Mutating a minibinder against a global nitrogen transcriptional regulator

The target was the global nitrogen transcriptional regulator from Rhodomelaceae, possibly a single domain of it. Its site spanned several strands and neighbouring helices and loops, mixing tyrosines and aliphatic side chains with charged groups. All structures and binding changes described here were computed predictions, not measurements.

Target sequence: MKWINFLIGQNIPYYIYKLHKEDTIIVNYYVSQINKIILIIDGSIYCVKVFPNKELLPIALLKKNNLFRIEQSKTKQQFYYQLKALKKTYIITFNLNDIYKKTSNSFLIDILYSYDDTLKQYEIMNEIMSQKYIKNRIFQIILLLCLQFGKVNQNKIYLTFKISYRELAILSGTNKTTVSRILKKMNRDKLIEYYKKNKIYICNIFKITLKNY

Starting minibinder, 71 residues: DELMVFDKNGKPRKALGIPAEIEKKFSKEELDKLIDLFDKLDDNDDDEEIQDKLDKLLDKIMESFYDKEED

Co-folded model of the target and the binder:
Amino acid sequence: MKWINFLIGQNIPYYIYKLHKEDTIIVNYYVSQINKIILIIDGSIYCVKVFPNKELLPIALLKKNNLFRIEQSKTKQQFYYQLKALKKTYIITFNLNDIYKKTSNSFLIDILYSYDDTLKQYEIMNEIMSQKYIKNRIFQIILLLCLQFGKVNQNKIYLTFKISYRELAILSGTNKTTVSRILKKMNRDKLIEYYKKNKIYICNIFKITLKNY
Amino acid sequence: DELMVFDKNGKPRKALGIPAEIEKKFSKEELDKLIDLFDKLDDNDDDEEIQDKLDKLLDKIMESFYDKEED
Repeated sequence: MKWINFLIGQNIPYYIYKLHKEDTIIVNYYVSQINKIILIIDGSIYCVKVFPNKELLPIALLKKNNLFRIEQSKTKQQFYYQLKALKKTYIITFNLNDIYKKTSNSFLIDILYSYDDTLKQYEIMNEIMSQKYIKNRIFQIILLLCLQFGKVNQNKIYLTFKISYRELAILSGTNKTTVSRILKKMNRDKLIEYYKKNKIYICNIFKITLKNY
Repeated sequence: DELMVFDKNGKPRKALGIPAEIEKKFSKEELDKLIDLFDKLDDNDDDEEIQDKLDKLLDKIMESFYDKEED
């Protein structure tokens, strides 16, 4: 593990956390937290903004080697961030301020690549959330999950972990009732299959087209 | 300087951090084993057997850490 090996080799303080599915990190901005990096070693976290009216805005679905940096706000914010574990997840934390006194350019380059990969995840979420129709957002979230975490069996992609209607509702910017209705329709149209325990399969990856979704 | 972590019911969850500079409560063997397990997991994403070994090791480390502080 390149992250841990560097941090140990340079005697940089770090912390390892195990997150269970649905565990939530509430991001705070105390001085001791500023410039803390939260880096995903394995698993997945989705990042949401929480507004004063308790509404949630999904901003990214993060995966292995992605990061979240706790930054000092230049202005007072009217929201805060939550990082929610989509599945069993291991993260490592460290402070960027502890690194600047060390001379390893390769580690800083690895952080820059992690930022670049993380930015791609934000761009994907922004693209999905800009879709006009809720059914397209829900299908594109399912497709994203399958492409990033799915396994292929014959002509199907399936998720190896459960995803709830609540999680899909948050990620697609809608509610559980709408998710349930749309998933039932996708199942009738044979685009997906779903079972008890919220397992989801895409039935035929070679016939999936965007003209309907 | 711990993260604010909550479970699905909104209850706080203790999370273990392992400081690289201070190993007073952890052996070098435990740290080397932890790194080895993460290296194997990096090569085998989401491997349940490796995750189970990691969970057991982290739970053991957490128990040792918090039990010593209570005493």

Each trial was compared with the reference, meaning the best design up to that point.

Trial 1. Glu2Gln + Met4Asn. Binder Glu2 had grazed target Tyr17 and Gln33, while Met4, in the binder's strand, had paired backbones with target Ile26 and rested against Asn28. Where these mutations were made, predicted affinity climbed, and the variant became the reference. Gln2 packed against target Tyr15, and Asn4 kept the backbone pairing without the Asn28 contact. The new tyrosine contact may have helped, but neither mutation was tested alone.

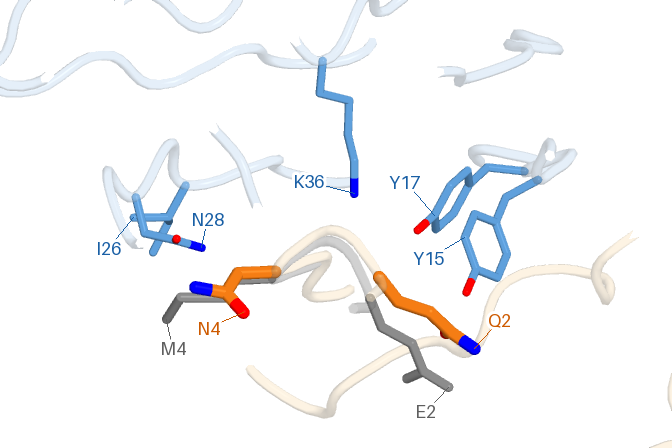
Glu2Gln + Met4Asn, with old side chains gray, new ones orange, and target Tyr15, Tyr17, Ile26 and Asn28 blue. Each close-up shows one of several predicted models, with close polar atoms joined by dashes; some don't hold up in repeat predictions, and the text doesn't count them.

Trial 2. Leu3Ala + Ile22Phe. Binder Leu3, just before the strand, had nestled among target Tyr17, Ile25, Ile38 and Thr93; Ile22, in helix 1, had no lasting contact. I'd call this pair a predicted loser for binding, and it was dropped. Ala3 retained only its contacts with target Tyr17, and Phe22 brushed target Tyr14. The shorter alanine probably left a hydrophobic patch underfilled.

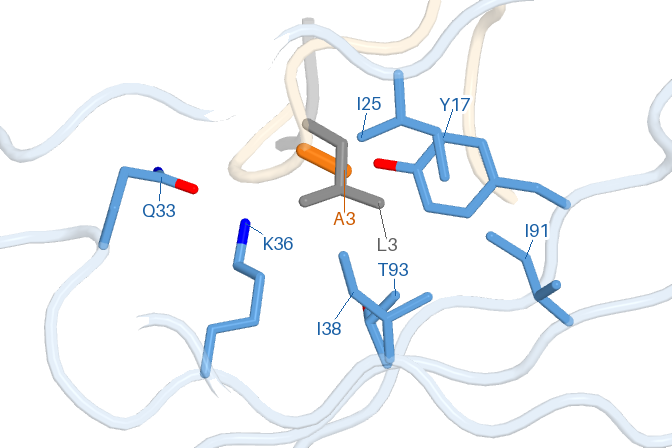
Leu3Ala beside target Tyr17, Ile25, Ile38 and Thr93.

Trial 3. Asp39Asn + Asp45Pro. Binder Asp39, in helix 2, had hydrogen-bonded to the backbone of target Met1. Loop residue Asp45 had formed a salt bridge with target Lys64 while lying near target Asp42. The mutations improved predicted binding and were kept. Asn39 lay against target Lys2 and hydrogen-bonded to Asn5, and Pro45 still touched target Lys64. Reduced repulsion between carboxylates, together with the new amide contacts, plausibly outweighed the lost salt bridge.

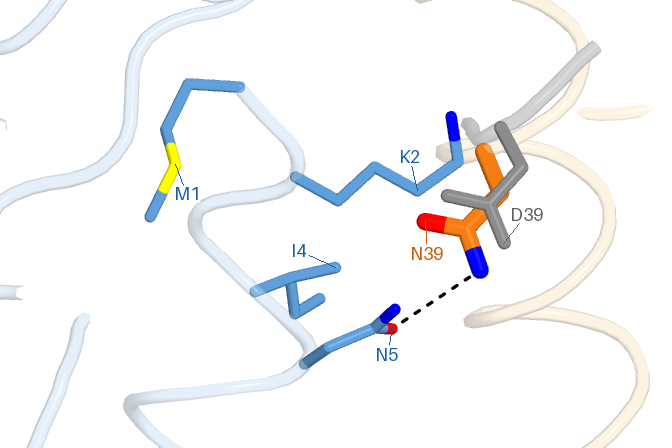
Asp39Asn near target Met1, Lys2, Ile4 and Asn5.

Trial 4. Lys14Glu + Gly17Pro + Ile18Met + Glu49Lys. In the binder's long loop, Gly17 and Ile18 had skimmed target Tyr15, the latter also Tyr14; binder Lys14 and Glu49 had no steady partners. Introduced into the reference, the set produced a predicted gain in binding and was carried forward. Met18 settled against target Tyr15, while the other three made little or no contact. Flexible methionine may have suited the aromatic ring, and proline may have stiffened the loop, but their effects were not separated.

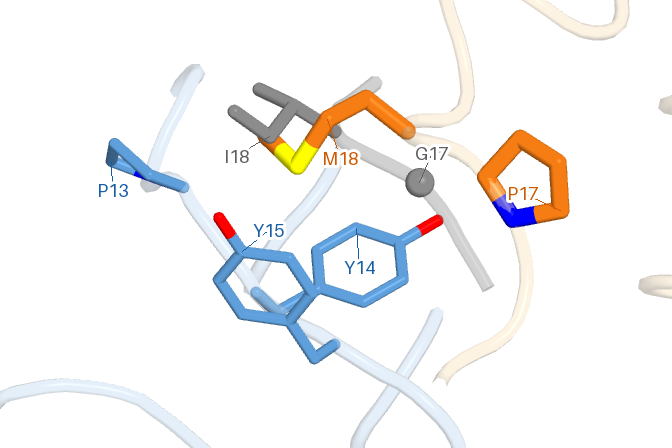
Gly17Pro + Ile18Met beside target Pro13, Tyr14 and Tyr15.

Trial 5. Ala15Val + Asp42Glu. Binder Ala15, in the long loop, had touched target Tyr15 and Tyr17. Binder Asp42, in helix 2, had hydrogen-bonded to target Met1 and formed a salt bridge with Lys64. The pair left the design a far stronger predicted binder and the new reference. Val15 packed against target Tyr17. Glu42 lay along target Lys2, keeping a backbone hydrogen bond with Lys64 but not the salt bridge, and binder Val5 shifted from target Ile25 to Leu19 and Asp23. Valine's added bulk, glutamate's longer reach or both could have improved the fit.

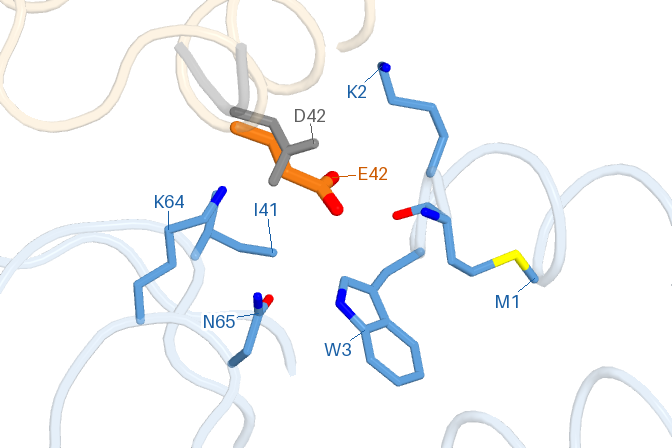
Binder Asp42Glu among target Met1, Lys2, Ile41 and Lys64.

Trial 6. Leu3Arg + Glu42Ala. Binder Leu3 had occupied the patch around target Ile25 and Ile38, and Glu42 had engaged target Lys2 and Lys64. Where these mutations were made, modelled affinity fell steeply, so the reference stood. Arg3 found no stable partner, and Ala42 only grazed target Ile41. A charged side chain was probably unsuited to the hydrophobic patch, while alanine lacked glutamate's reach.

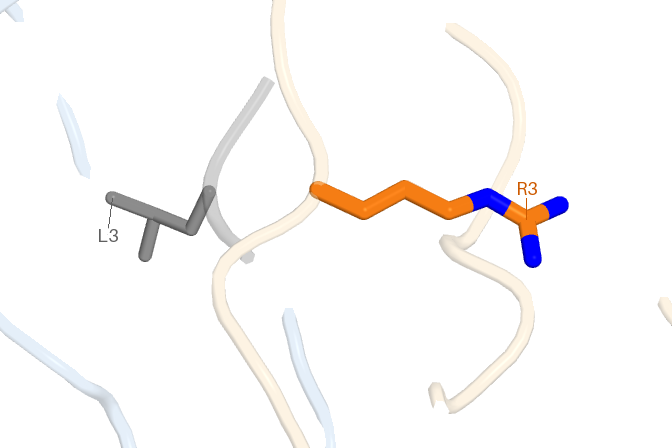
Leu3Arg, with the old binder laid onto the new pose and no target residue close enough to draw.

Trial 7. Arg13Lys + Glu42Asp. Binder loop residue Arg13 had leaned on target His20 and formed a salt bridge with Asp23; Glu42 had lain along target Lys2. I'd call this pair a loser for computed binding, and it was set aside. Lys13 kept the salt bridge, and binder Asp42 formed others with target Lys2 and Lys64, but binder Val5 lost target Leu19 and Asp23. Packing may have mattered more here than additional charge pairs.

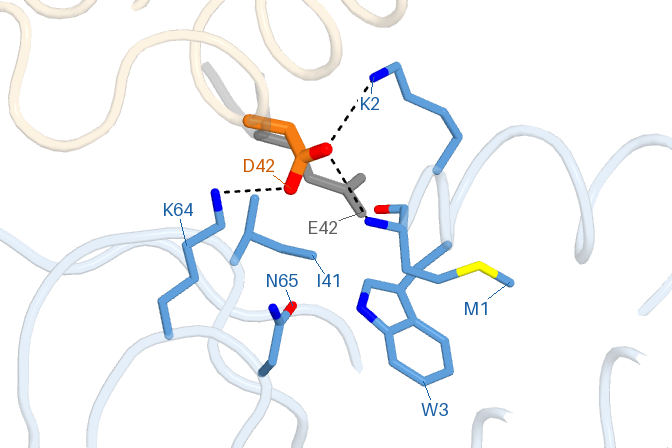
Binder Glu42Asp near target Met1, Lys2 and Lys64.

Trial 8. Phe6Ile + Ala20Glu. Binder strand residue Phe6 had paired backbones with target Thr24 and covered Ile26; Ala20, in helix 1, had no steady contact. The mutations had essentially no effect on predicted binding and were not adopted. Ile6 preserved the pairing and packed against both target residues, while Glu20 remained unengaged. A branched hydrophobic side chain apparently could stand in for the ring in this combination.

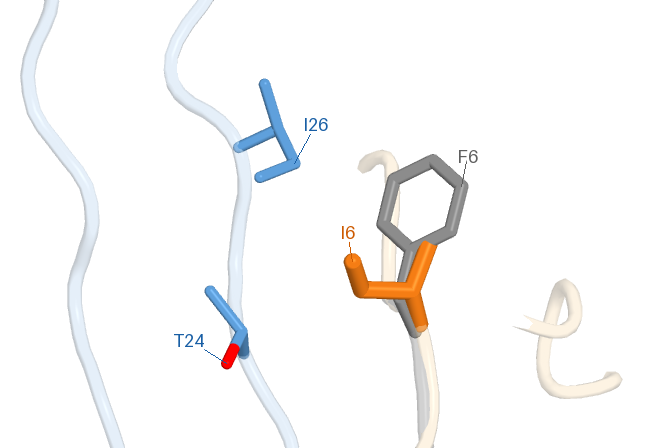
Phe6Ile against target Thr24 and Ile26.

Trial 9. Gln2Glu + Asn4Pro + Asp7Asn + Asn39Asp. Binder Gln2 had touched target Tyr15, and Asn4 had paired with target Ile26. Asp7 had skimmed target Glu22 and Asp23, and Asn39 had engaged target Lys2 and Asn5. Introduced into the reference, the set produced a large predicted loss in binding and was discarded. Glu2 moved to target Gln33, Asp39 returned to target Met1, and Pro4 retained a backbone bond. Restoring two acids removed in earlier gains may have hurt, as may placing proline in a strand.

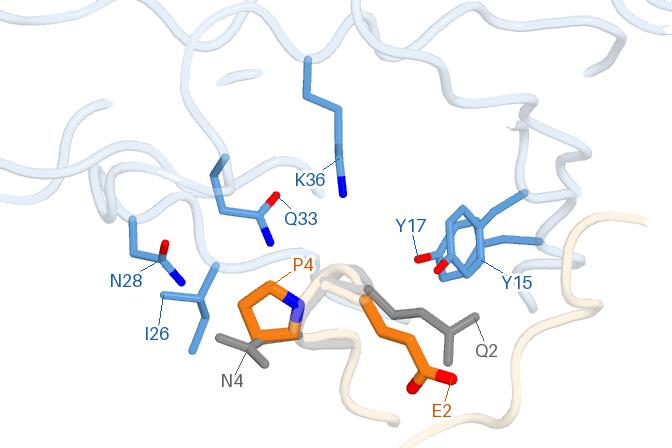
Gln2Glu + Asn4Pro near target Tyr15, Ile26 and Gln33.

Trial 10. Asp1Glu + Val15Ala. Binder Asp1 had made backbone hydrogen bonds with target Gln33 and Lys36, and Val15 had rested on target Tyr17. The pair left the design a weaker predicted binder and was not kept. Glu1 exchanged target Gln33 for Ser32, and Ala15 touched target Tyr15 and Tyr17. Despite some new contacts elsewhere, binder Val5 lost target Leu19 and Asp23, and Lys8 lost target Glu22, suggesting a less favorable seating of the strand.

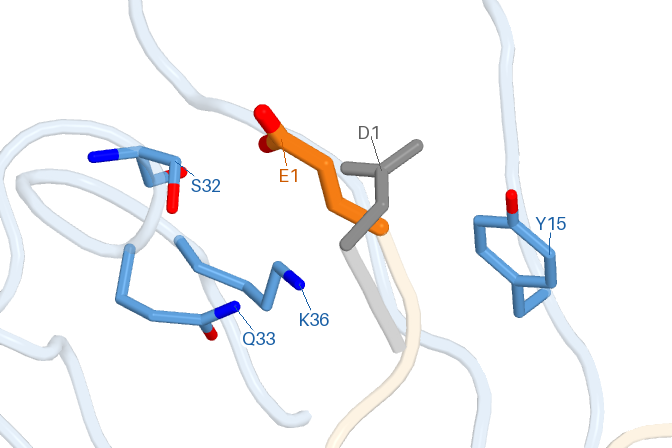
Asp1Glu beside target Ser32, Gln33 and Lys36.

Trial 11. Phe6Ile + Asp7Asn. Binder Phe6 had engaged target Thr24 and Ile26, while Asp7, just past the strand, had scarcely reached target Glu22 and Asp23. Where both mutations were made, predicted affinity dropped, and the reference stayed. Ile6 behaved as in trial 8 and Asn7 remained peripheral, but binder Val5 and Arg13 lost packing against target Asp23. The comparison with trial 8 cast suspicion on Asp7Asn, although its own contacts offered no explanation.

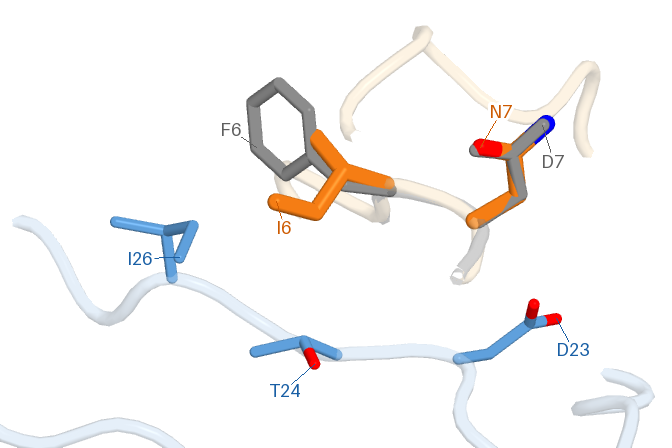
Phe6Ile + Asp7Asn alongside target Asp23, Thr24 and Ile26.

Trial 12. Lys8Glu + Asp55Glu. Binder loop residue Lys8 had lain against target Glu22. Asp55, in helix 3, had formed salt bridges with target Lys18 and Lys88 and a hydrogen bond with Tyr90. I'd call this pair a heavy loser for predicted binding, and it was rejected. The variant could not be placed reliably on the target, so its contacts were unknown. Charge reversal beside target Glu22, or an overlong acid in the polar network, could have been responsible.

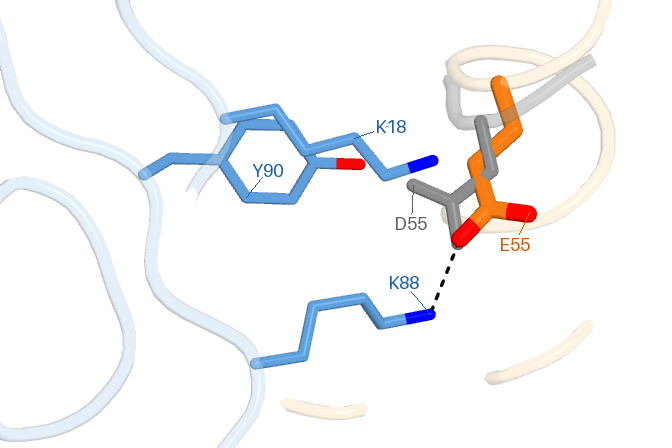
Asp55Glu with target Lys18, Lys88 and Tyr90.

Trial 13. Leu3Phe + Lys8Gln + Phe38His + Asp46Glu. Binder Leu3 had filled its hydrophobic patch, and Lys8 had touched target Glu22. Phe38, in helix 2, had sat among target Ile4, Ile16, Ile41 and Tyr90, and Asp46 had formed a salt bridge with target Lys87. The mutations greatly weakened predicted binding and were dropped. No trustworthy bound arrangement emerged. Crowding at position 3 and a polar ring at position 38 were both plausible causes.

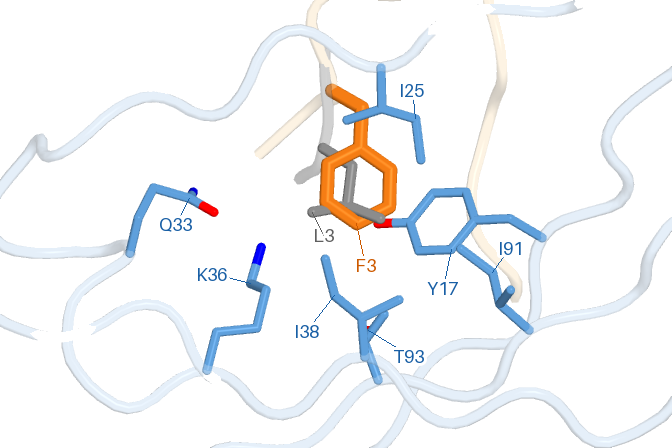
Leu3Phe with target Tyr17, Ile25, Ile38 and Thr93.

Trial 14. Val5Asn + Asp7His + Glu42Met + Asp55Gln. Binder Val5 had packed against target Tyr17, Leu19 and Asp23, while Asp7 had been peripheral. Glu42 had contacted target Lys2 and Lys64, and Asp55 target Lys18, Lys88 and Tyr90. Introduced into the reference, the set produced a large loss in computed binding and was discarded. The binder's placement was uncertain. Making a hydrophobic strand position polar and removing acids near lysines may both have contributed.

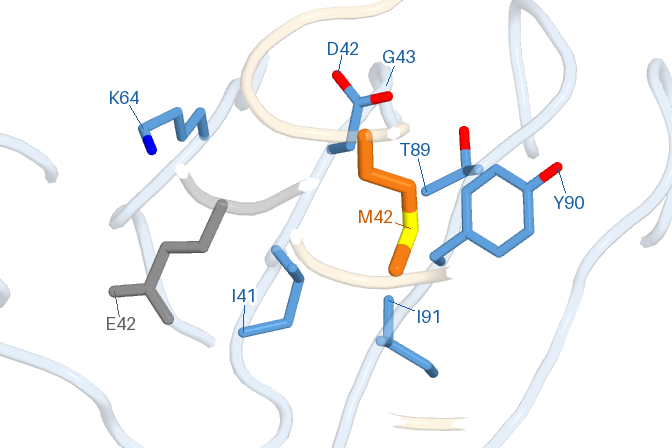
Glu42Met, with the variant laid onto the earlier design's pose, near target Ile41, Asp42, Lys64 and Tyr90.

Trial 15. Val15Ala + Leu58Gln. Binder Val15 had rested on target Tyr17, and Leu58, in helix 3, on target Lys18. The pair left the design a far weaker predicted binder, so the reference was retained. Both new residues still reached those partners, but binder Val5 and Lys8 lost the same contacts as in trial 10. That recurrence implicated Val15Ala, and polar glutamine may have added to the cost by covering the lysine's hydrocarbon stem less well.

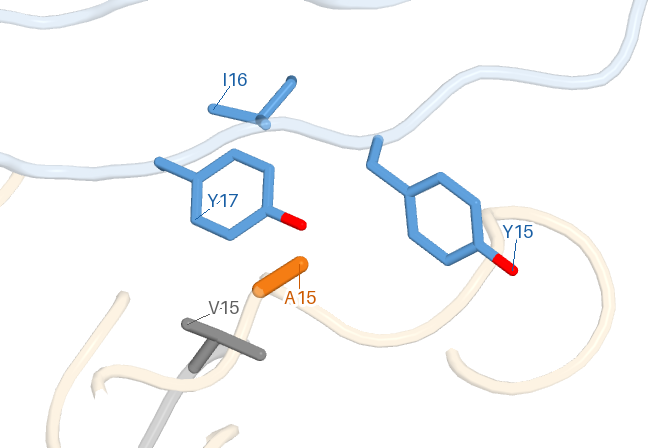
Val15Ala beside target Tyr15, Ile16 and Tyr17.

The best design came from trial 5 and also carried the mutations of trials 1, 3 and 4. It was predicted to bind far better than the start, with a confidently modelled interface.

Final sequence: DQLNVFDKNGKPREVLPMPAEIEKKFSKEELDKLIDLFNKLEDNPDDEKIQDKLDKLLDKIMESFYDKEED

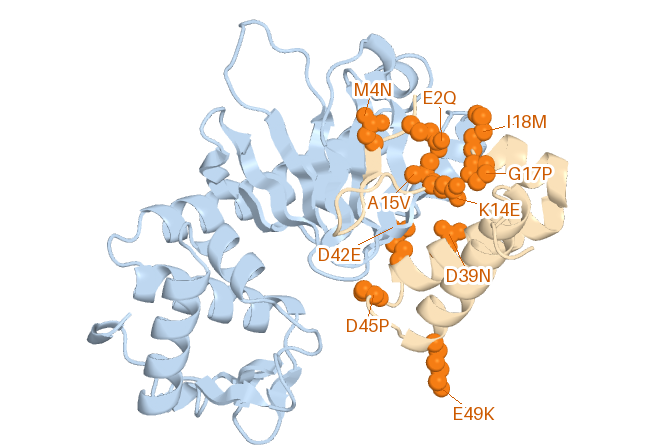
The whole final complex, with the target pale blue, the binder pale orange and side chains that differ from the start as orange spheres.

The predictions favored a binder whose strand paired with target Thr24 and Ile26 through positions 6 and 4, supported by medium-sized aliphatic side chains at Leu3, Val5 and Val15 around target Tyr17. Binder Gln2 and Met18 covered target Tyr15, and Arg13 paired with target Asp23. On the helical side, the favored design placed hydrophobic Phe38, Leu41 and Leu54 around target Tyr90, and Leu58 against target Lys18. It had a short acid at 55 between target Lys18 and Lys88, a longer acid at 42, and neutral residues at 39 and 45.

The predictions disfavored variants with a small, charged or aromatic residue at binder position 3, alanine at 15, polar residues at 5, 38 or 58, or replacements for Asp7, Lys8, Glu42 or Asp55. Because every trial combined mutations, these preferences for individual positions remained inferences.